# Substitutions in a nanobody designed against an Amycolatopsis flavoprotein

Our target was a flavoprotein from Amycolatopsis: MSSERRGGLLISASCDHHDPEQLAVDALGWSGALVKDITLFCSRVSVLAHVDHEAHELRQQTNTPPVVDRPAVAMWEWPEFTAPPSAVKLVAVMAIGSRWQSAMKAVSGFAGFSSTVLILPQDAPAPSSCVAMAERYGVWVVRSGRAGAVIDHQGRVGPVATSRPTTVTRWTEELVYARLVQDGLIEASPAR

We started from this nanobody, numbered sequentially along its chain: QVQLQESGGGLVQPGGSLRLSCAASGSISSFNSMGWYRQPPGKQREWVATIYRGGNTEYADSVKGRFAISRDNAKNTVYLQMNDLKPEDTAVYYCNAHSRSGRSWGQGTQVTVSS

Structure prediction before any mutation:
Amino acid sequence: MSSERRGGLLISASCDHHDPEQLAVDALGWSGALVKDITLFCSRVSVLAHVDHEAHELRQQTNTPPVVDRPAVAMWEWPEFTAPPSAVKLVAVMAIGSRWQSAMKAVSGFAGFSSTVLILPQDAPAPSSCVAMAERYGVWVVRSGRAGAVIDHQGRVGPVATSRPTTVTRWTEELVYARLVQDGLIEASPAR
Amino acid sequence: QVQLQESGGGLVQPGGSLRLSCAASGSISSFNSMGWYRQPPGKQREWVATIYRGGNTEYADSVKGRFAISRDNAKNTVYLQMNDLKPEDTAVYYCNAHSRSGRSWGQGTQVTVSS
């Protein structure tokens, strides 16, 4: 059994796999639960979210699990319904890609939700055209290469000032909440 | 099943410090998150702090800036450094851990902040 461990050799004595999202979050100094590889509005992104544990515990106590059905979330706009509290606040939506144009497209639509981050999985500085576009759209640019993560451009913190919460905003929070529970990042069952 | 055991509780004066430890009977690297909860006398258990597998952390507003959660994967131990303790921090402190397949809770350790 000593000869083979999941790919055989532990040649990397540090067990240090390259994790561009985690490196970017560390370099940014932001906290929260990191949900990787989630599809939001046909874009594959990663999300950093704050968990409102009081709201989460209340939802467990009242048996109101995450609601991923968009029409069901839309019903909460009606006065005869009482929406459960949101257990999630979006900190950042992040897209990774070696082709920065595609990653920029993937993340730029989330300006109304949170900070937006483009992650380049490279050691080389971001191209000047990438930085120019990021400045225009308020997008953070972080290169997360094997040498570490470097912030090449500071973007906007939080959603654009003119944004306001919508049913789509609330539905996005529910989708992230469902993934946090599904992935075991927060407690699925209350202690008695 | 991984078992969790808290230690480091005790009696401390306001403004003092304590460090809680949560030792796991197995590898903590398999959990997606680990954290601390507390139950004050006569109240419901409340969340205190969480550390995620990647090392990022979150804190309840009541403890931000005073408490720090950390872990040592080699020792299979999670810590809660508690500084500037206040009487309202008096509680039984519980460690927990989560994965996709389940959760574990410790038995708790008493922290009493009293002059």
């Amino acid at each position: 059994m000593s000869s083979e461990r999941r790919g055989g050799l532990l040649i990397s004595a540090s067990c240090d796999h390259h994790d561009p999202e985690q490196l970017a979050v560390d370099a940014l100094g932001w906290s929260g639960a990191l949900v990787k590889d989630i599809t939001l509005f046909c874009s594959r992104v990663s999300v950093l979210a704050h968990v409102d544990h009081e709201a989460h515990e209340l939802r467990q106590q009242t048996n109101t699990p995450p609601v991923v059905d968009r029409p069901a979330v839309a019903m909460w706009e009606w006065p005869e319904f009482t929406a459960p509290p949101s257990a999630v606040k979006l900190v950042a939506v992040m897209a990774i890609g070696s082709r920065w144009q595609s990653a920029m497209k993937a993340v730029s639509g989330f300006a109304g939700f949170s900070s937006t981050v483009l992650i380049l999985p490279q050691d080389a500085p971001a191209p000047s055209s990438c930085v120019a576009m990021a400045e225009r759209y308020g997008v953070w640019v972080v290169r997360s290469g094997r040498a570490g993560a470097v912030i090449d451009h500071q973007g906007r913190v939080g959603p654009v000032a003119t944004s306001r919460p919508t049913t789509v905003t609330r539905w996005t929070e529910e989708l992230v909440y469902a993934r946090l529970v599904q992935d075991g990042l927060i407690e699925a069952s209350p202690a008695r | 099943q991984v078992q969790l055991q808290e230690s480091g509780g005790g009696l401390v004066q306001p403004g003092g410090s304590l460090r809680l430890s949560c030792a796991a009977s197995g590898s903590i690297s398999s959990f997606n998150s680990m954290g601390w909860y507390r139950q004050p006398p006569g109240k419901q258990r409340e969340w205190v702090a969480t550390i995620y597998r990647g090392g990022n952390t979150e804190y309840a507003d009541s403890v931000k800036g005073r408490f720090a959660i950390s872990r040592d994967n080699a020792k299979n131990t999670v810590y809660l450094q508690m500084n500037d303790l206040k009487p309202e921090d008096t509680a039984v402190y519980y460690c927990n851990a989560h994965s996709r397949s389940g959760r574990s809770w410790g038995q708790g350790t008493q922290v009493t902040v009293s002059s």

Every structure and binding outcome here was a prediction, and none was tested by experiment.

## N32L/E58H

We began with a pair of substitutions. The nanobody's N32, in CDR1, hydrogen-bonded to the target's D183 backbone and rested against L185. Its E58, in CDR2, lay against G32 and H50, hydrogen-bonding to H50 and the V51 backbone.

The calculation strongly disfavored the pair and gave no reliable pose. Lost hydrogen bonds were a plausible cause, but we could not single out either substitution.

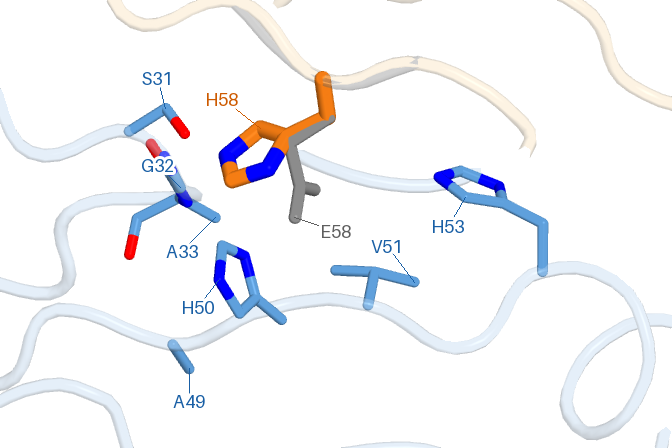
E58H laid onto the earlier pose near the target's G32, H50 and V51, with the old side chain gray, the new one orange and target residues blue. The close-ups each come from a single predicted structure, whose polar contacts are dashed; the text goes by what most predictions agree on, which may be fewer bonds.

## N32T

Next, N32 alone, the partner of the target's D183 and L185, became threonine.

This scored far below the starting design, again without a dependable pose. Threonine is polar too, so the site probably needed the reach and shape of asparagine's amide.

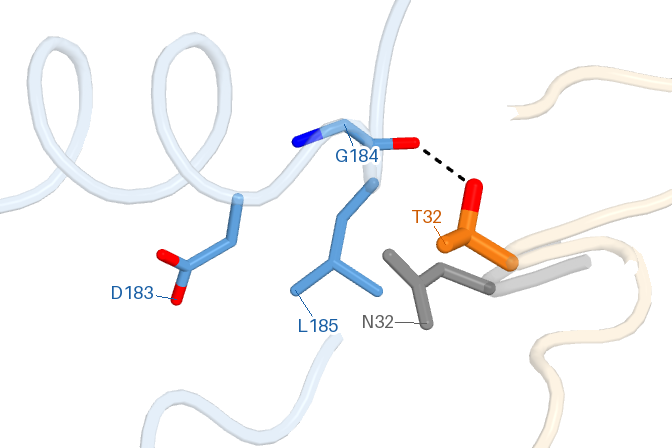
N32T beside the target's D183, G184 and L185.

## H98L/R100Q

This round turned to CDR3, where H98 leaned on the target's E187 and R100 formed a salt bridge with D183.

The variant was expected to be a stronger binder and became the best design so far. L98 touched both I186 and E187, suggesting a better nonpolar fit, while Q100 made no lasting contact. Elsewhere, the nanobody's N32 moved its hydrogen bond to the G184 backbone, S33 lost its bond to L185, and T57 gained a backbone-to-backbone bond with the target's G32.

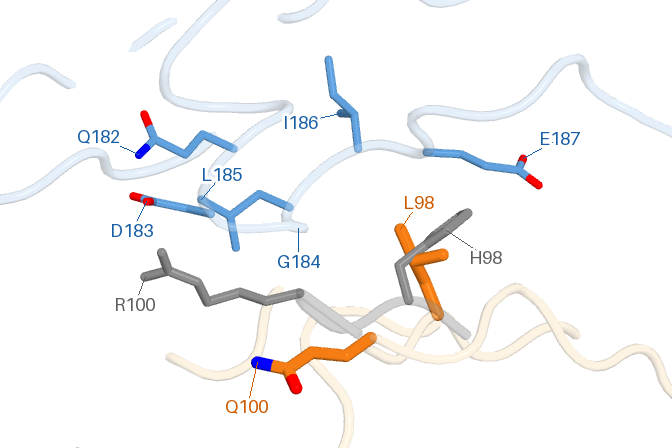
H98L/R100Q along the target's Q182 to E187.

## Q100R

What happened when Q100, which had no steady partner, went back to arginine?

It scored about level with the best design so far, and Q100 stayed. The arginine found no stable contact either, so the previous gain most likely came from H98L.

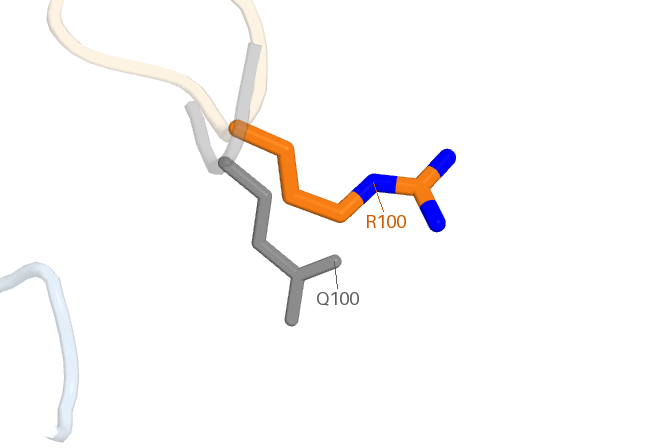
Q100R, with no target residue close enough to be drawn.

## N32S/G54L

By now the nanobody's N32 sat against the target's G184 and bonded to its backbone, while G54, in CDR2, only grazed Q22.

With both replaced, the design was far less likely to bind, by the model, which could not place it with confidence. Serine may have been too short for the backbone bond, though leucine could also have contributed.

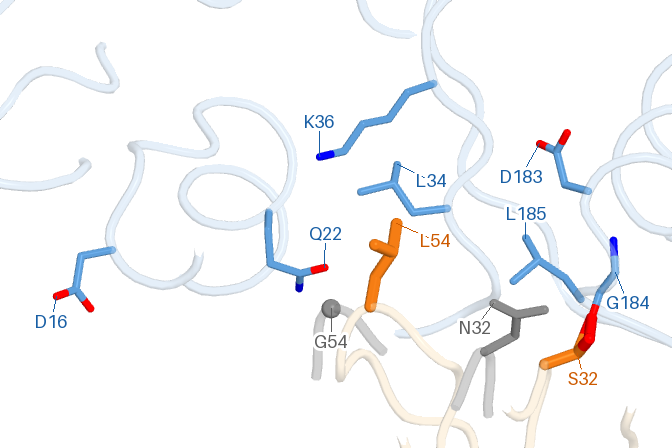
N32S/G54L with target residues including Q22, L34 and G184.

## G55Q

The neighboring G55 in CDR2 had no consistent contact with the target.

Glutamine there was expected to reduce affinity, and we kept glycine. Q55 brushed the helical residues Q22 and D26, but the nanobody's T57 lost its backbone bond to G32. Perhaps the loop needed glycine's flexibility to hold that alignment.

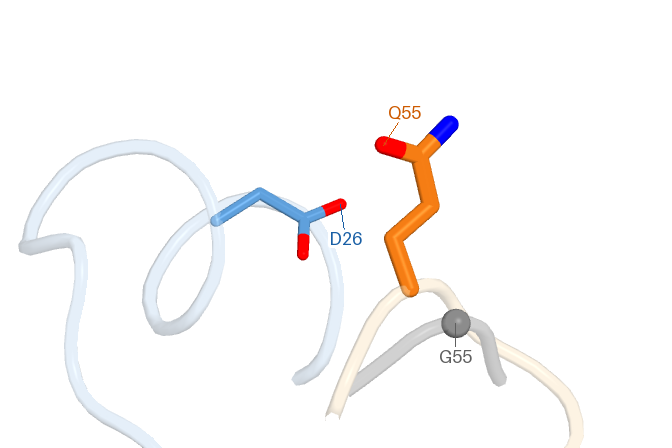
G55Q near the target's D26.

## E58Y

Here tyrosine replaced E58, which touched the target's G32 and hydrogen-bonded to H50 and the V51 backbone.

The variant fell far below the best design so far, with no trustworthy pose. A bulky ring presumably could not reproduce glutamate's bonds to that strand.

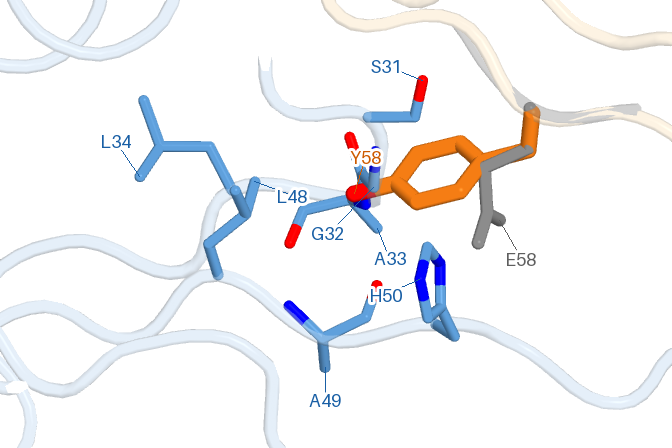
E58Y laid onto the earlier pose near the target's G32, A49 and H50.

## N32I/E58N

This pair altered the nanobody's link to the G184 backbone through N32, and its links to H50 and V51 through E58.

A much weaker binder was expected, and no convincing pose emerged. Isoleucine has no hydrogen-bonding side chain, and asparagine is a carbon shorter than glutamate. Either change could have been responsible.

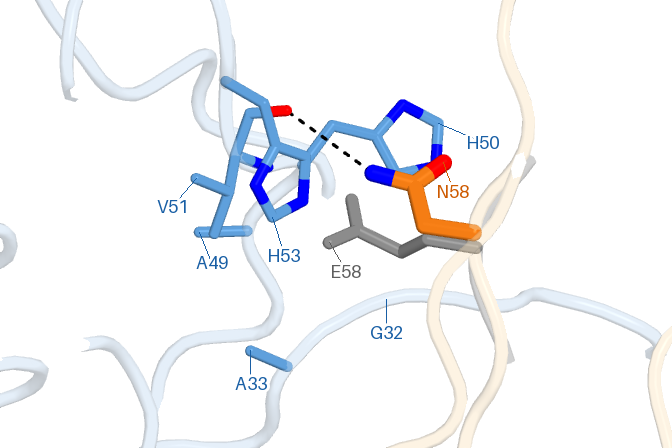
E58N near the target's G32, H50 and V51.

## G54R

We then saw G54, in light contact with the target's Q22, replaced by arginine.

The calculation disfavored it, so it was dropped. R54 formed a salt bridge with D19 but also pressed against the positively charged K36. The pose shifted, costing the nanobody's Y52 its contact with G32 and N56 its hydrogen bond to Q22. Repulsion and displacement apparently outweighed the new bridge.

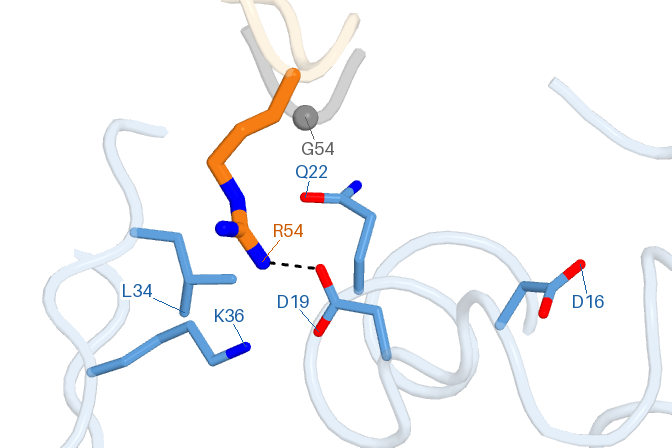
G54R among the target's D16, D19, Q22, L34 and K36.

## G54D

The same glycine at the edge of the target's Q22 now became aspartate.

This design scored above the best design so far and took its place. D54 only skimmed Q22 and L34, and the nanobody's N56 lost its bond to the G32 backbone, so the contacts did not explain the gain. A short acidic side chain may simply have suited the neighborhood of K36 better than a long basic one.

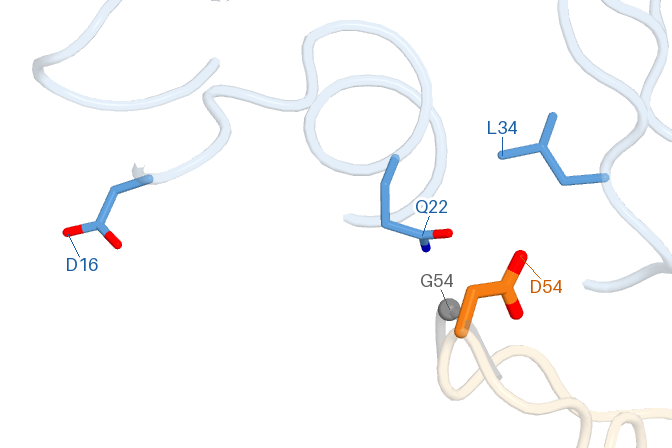
G54D near the target's D16, Q22 and L34.

## Y52F

In CDR2, Y52 lay against the target's A33 and L185. Phenylalanine removed only its hydroxyl.

That was expected to reduce affinity sharply, and the pose became uncertain. The hydroxyl had shown no hydrogen bond to the target in the best design so far, which left the loss unexplained.

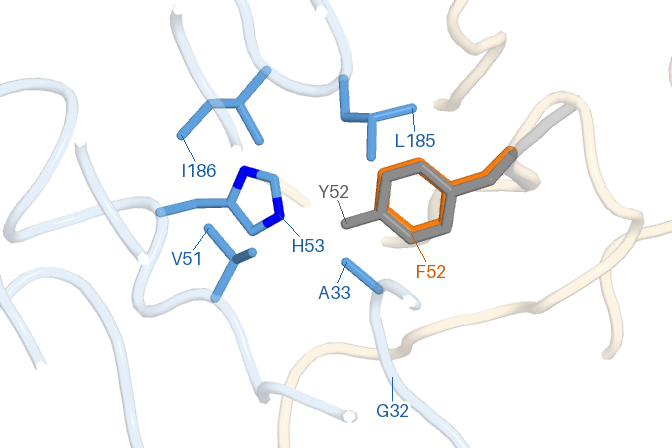
Y52F laid onto the earlier pose near the target's A33, H53 and L185.

## R103Q

Back in CDR3, R103 was at this stage making only slight contact with the target's E187.

By the model, the glutamine variant was less likely to bind, and we kept arginine. The nanobody adopted a different pose, with Q103 against A74, E77 and T167 and hydrogen-bonded to E77. A positive charge near E187 may have helped to select the earlier orientation.

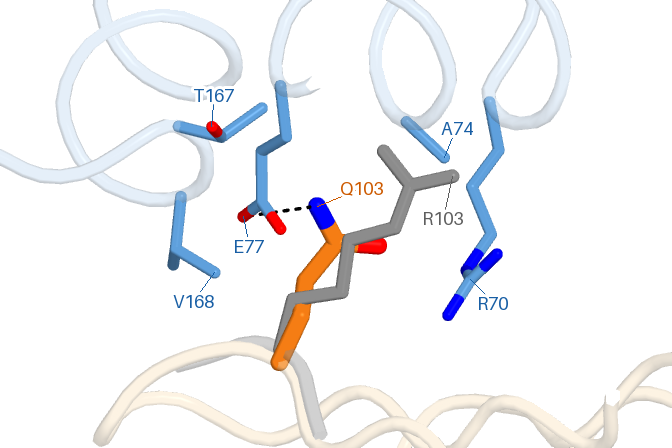
R103Q near the target's A74, E77 and T167, with the old binder laid onto the new pose.

## E58L

E58 now touched the target's G32, H50 and V51, still hydrogen-bonding to H50 and the V51 backbone.

Leucine in its place was heavily disfavored by the calculation, with no settled pose. A purely nonpolar side chain could not supply those bonds, which suggested that filling the space was not enough.

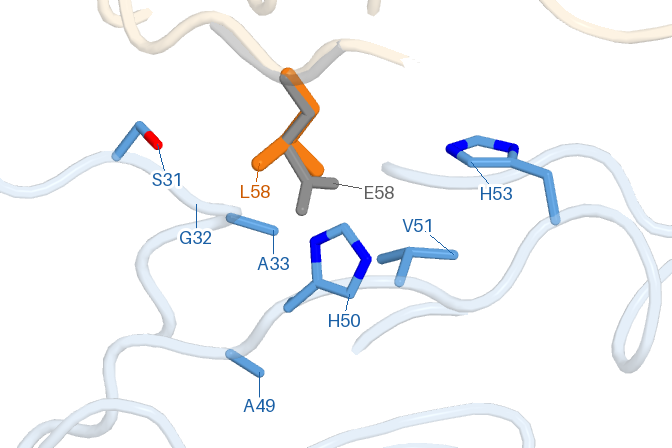
E58L laid onto the earlier pose near the target's G32, H50 and V51.

## L98P/R103M

Both substitutions fell in CDR3, where L98 rested on the target's I186 and E187, and R103 just reached E187.

Together they scored far below the best design so far and yielded no credible pose. Proline may have distorted the backbone, and methionine removed the charge facing E187, but we could not separate the effects.

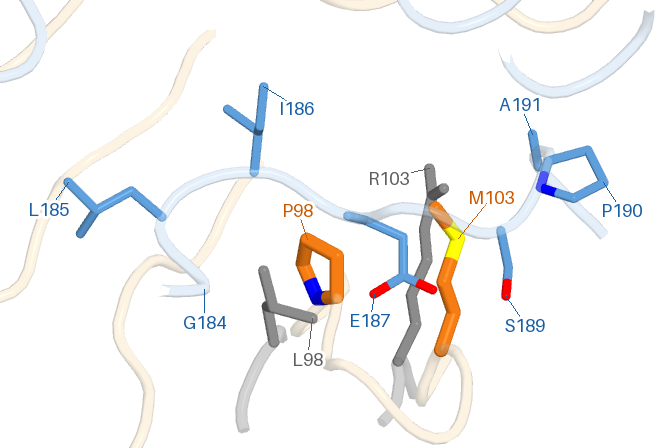
L98P/R103M laid onto the earlier pose near the target's L185, I186 and E187.

## T50I

The nanobody's T50, in CDR2, made glancing contact with the target's helical H53.

With isoleucine it was expected to be a weaker binder, so threonine stayed. I50 touched H53 just as lightly, and the contacts offered no explanation.

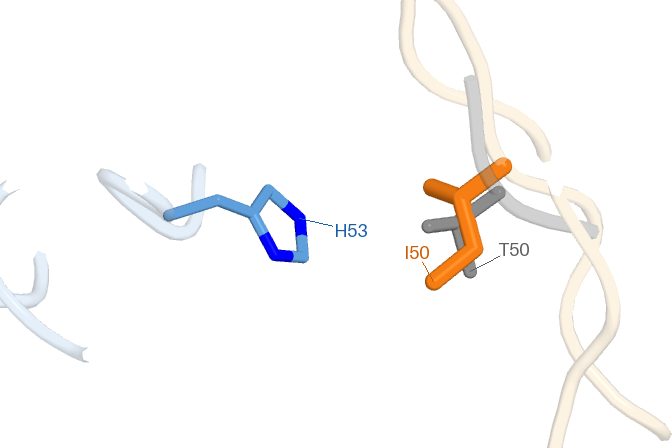
T50I beside the target's H53.

## T50Q/D54T

This round changed two peripheral CDR2 residues: T50, near the target's H53, and D54, near Q22 and L34.

The calculation disfavored the pair by a wide margin. Yet Q50 sat more firmly against H53, T54 still grazed Q22, and the nanobody's Y37 and Y52 gained hydrogen bonds to E57 and H53, respectively. More contacts did not mean a better prediction, and neither substitution could be blamed alone.

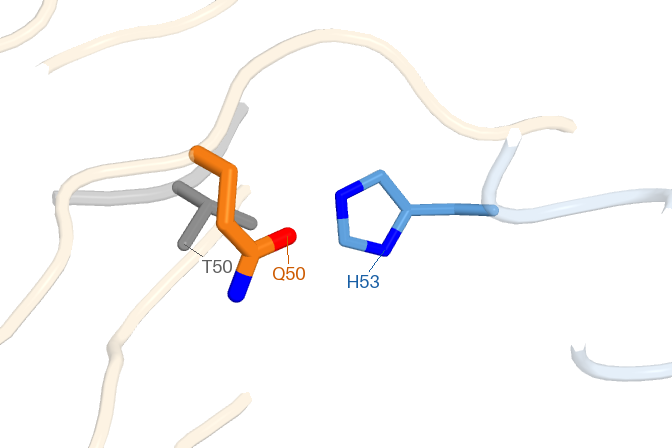
T50Q beside the target's H53.

## E58Q

Glutamine replaced E58, which lay against the target's G32, H50 and V51 and hydrogen-bonded to H50 and the V51 backbone.

This was expected to enhance affinity greatly, and we carried it forward. Q58 kept the contact with H50 and the bond to the V51 backbone, while the other contacts fell away. Glutamine preserves glutamate's length and polarity, unlike tyrosine or leucine, and its neutral amide may have been easier to bury against the strand.

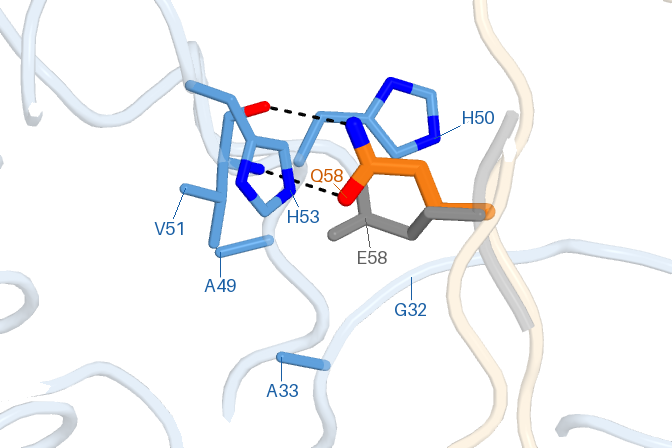
E58Q near the target's G32, H50 and V51.

## What the predictions favor for this target

The best design overall carried H98L/R100Q/G54D/E58Q and scored far above the start, with a confidently modelled interface: QVQLQESGGGLVQPGGSLRLSCAASGSISSFNSMGWYRQPPGKQREWVATIYRDGNTQYADSVKGRFAISRDNAKNTVYLQMNDLKPEDTAVYYCNALSQSGRSWGQGTQVTVSS

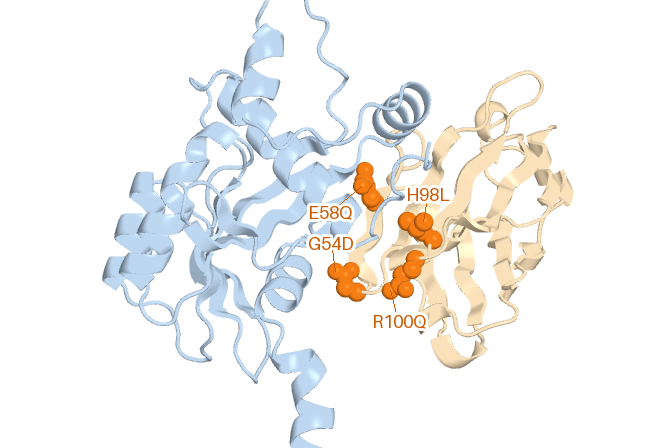
The whole final complex, with the target pale blue, the nanobody pale orange and the side chains that differ from the start as orange spheres.

The predictions favored holding the target's exposed backbone with well-matched polar groups. The nanobody's N32 bonded to the G184 backbone, Q58 to the V51 backbone, and T57, through its own backbone, to G32. Every variant without asparagine at position 32 fared far worse, although only threonine was tried alone. Position 58 did best with a long, neutral amide.

Around these bonds, the nanobody's Y52 covered the target's G32, A33 and L185, and the model preferred it with its hydroxyl. Nonpolar L98 lay against I186 and E187, and positively charged R103 formed a salt bridge with E187. Framework W47 against H53 and N56 bonded to Q22 completed the interface, though neither was varied.

At the nanobody's edges, the calculation favored aspartate at 54, glycine at 55 and threonine at 50, while glutamine and arginine served equally at 100. It argued against tyrosine or leucine at 58, arginine near the target's K36, and new peripheral contacts gained at the expense of established hydrogen bonds.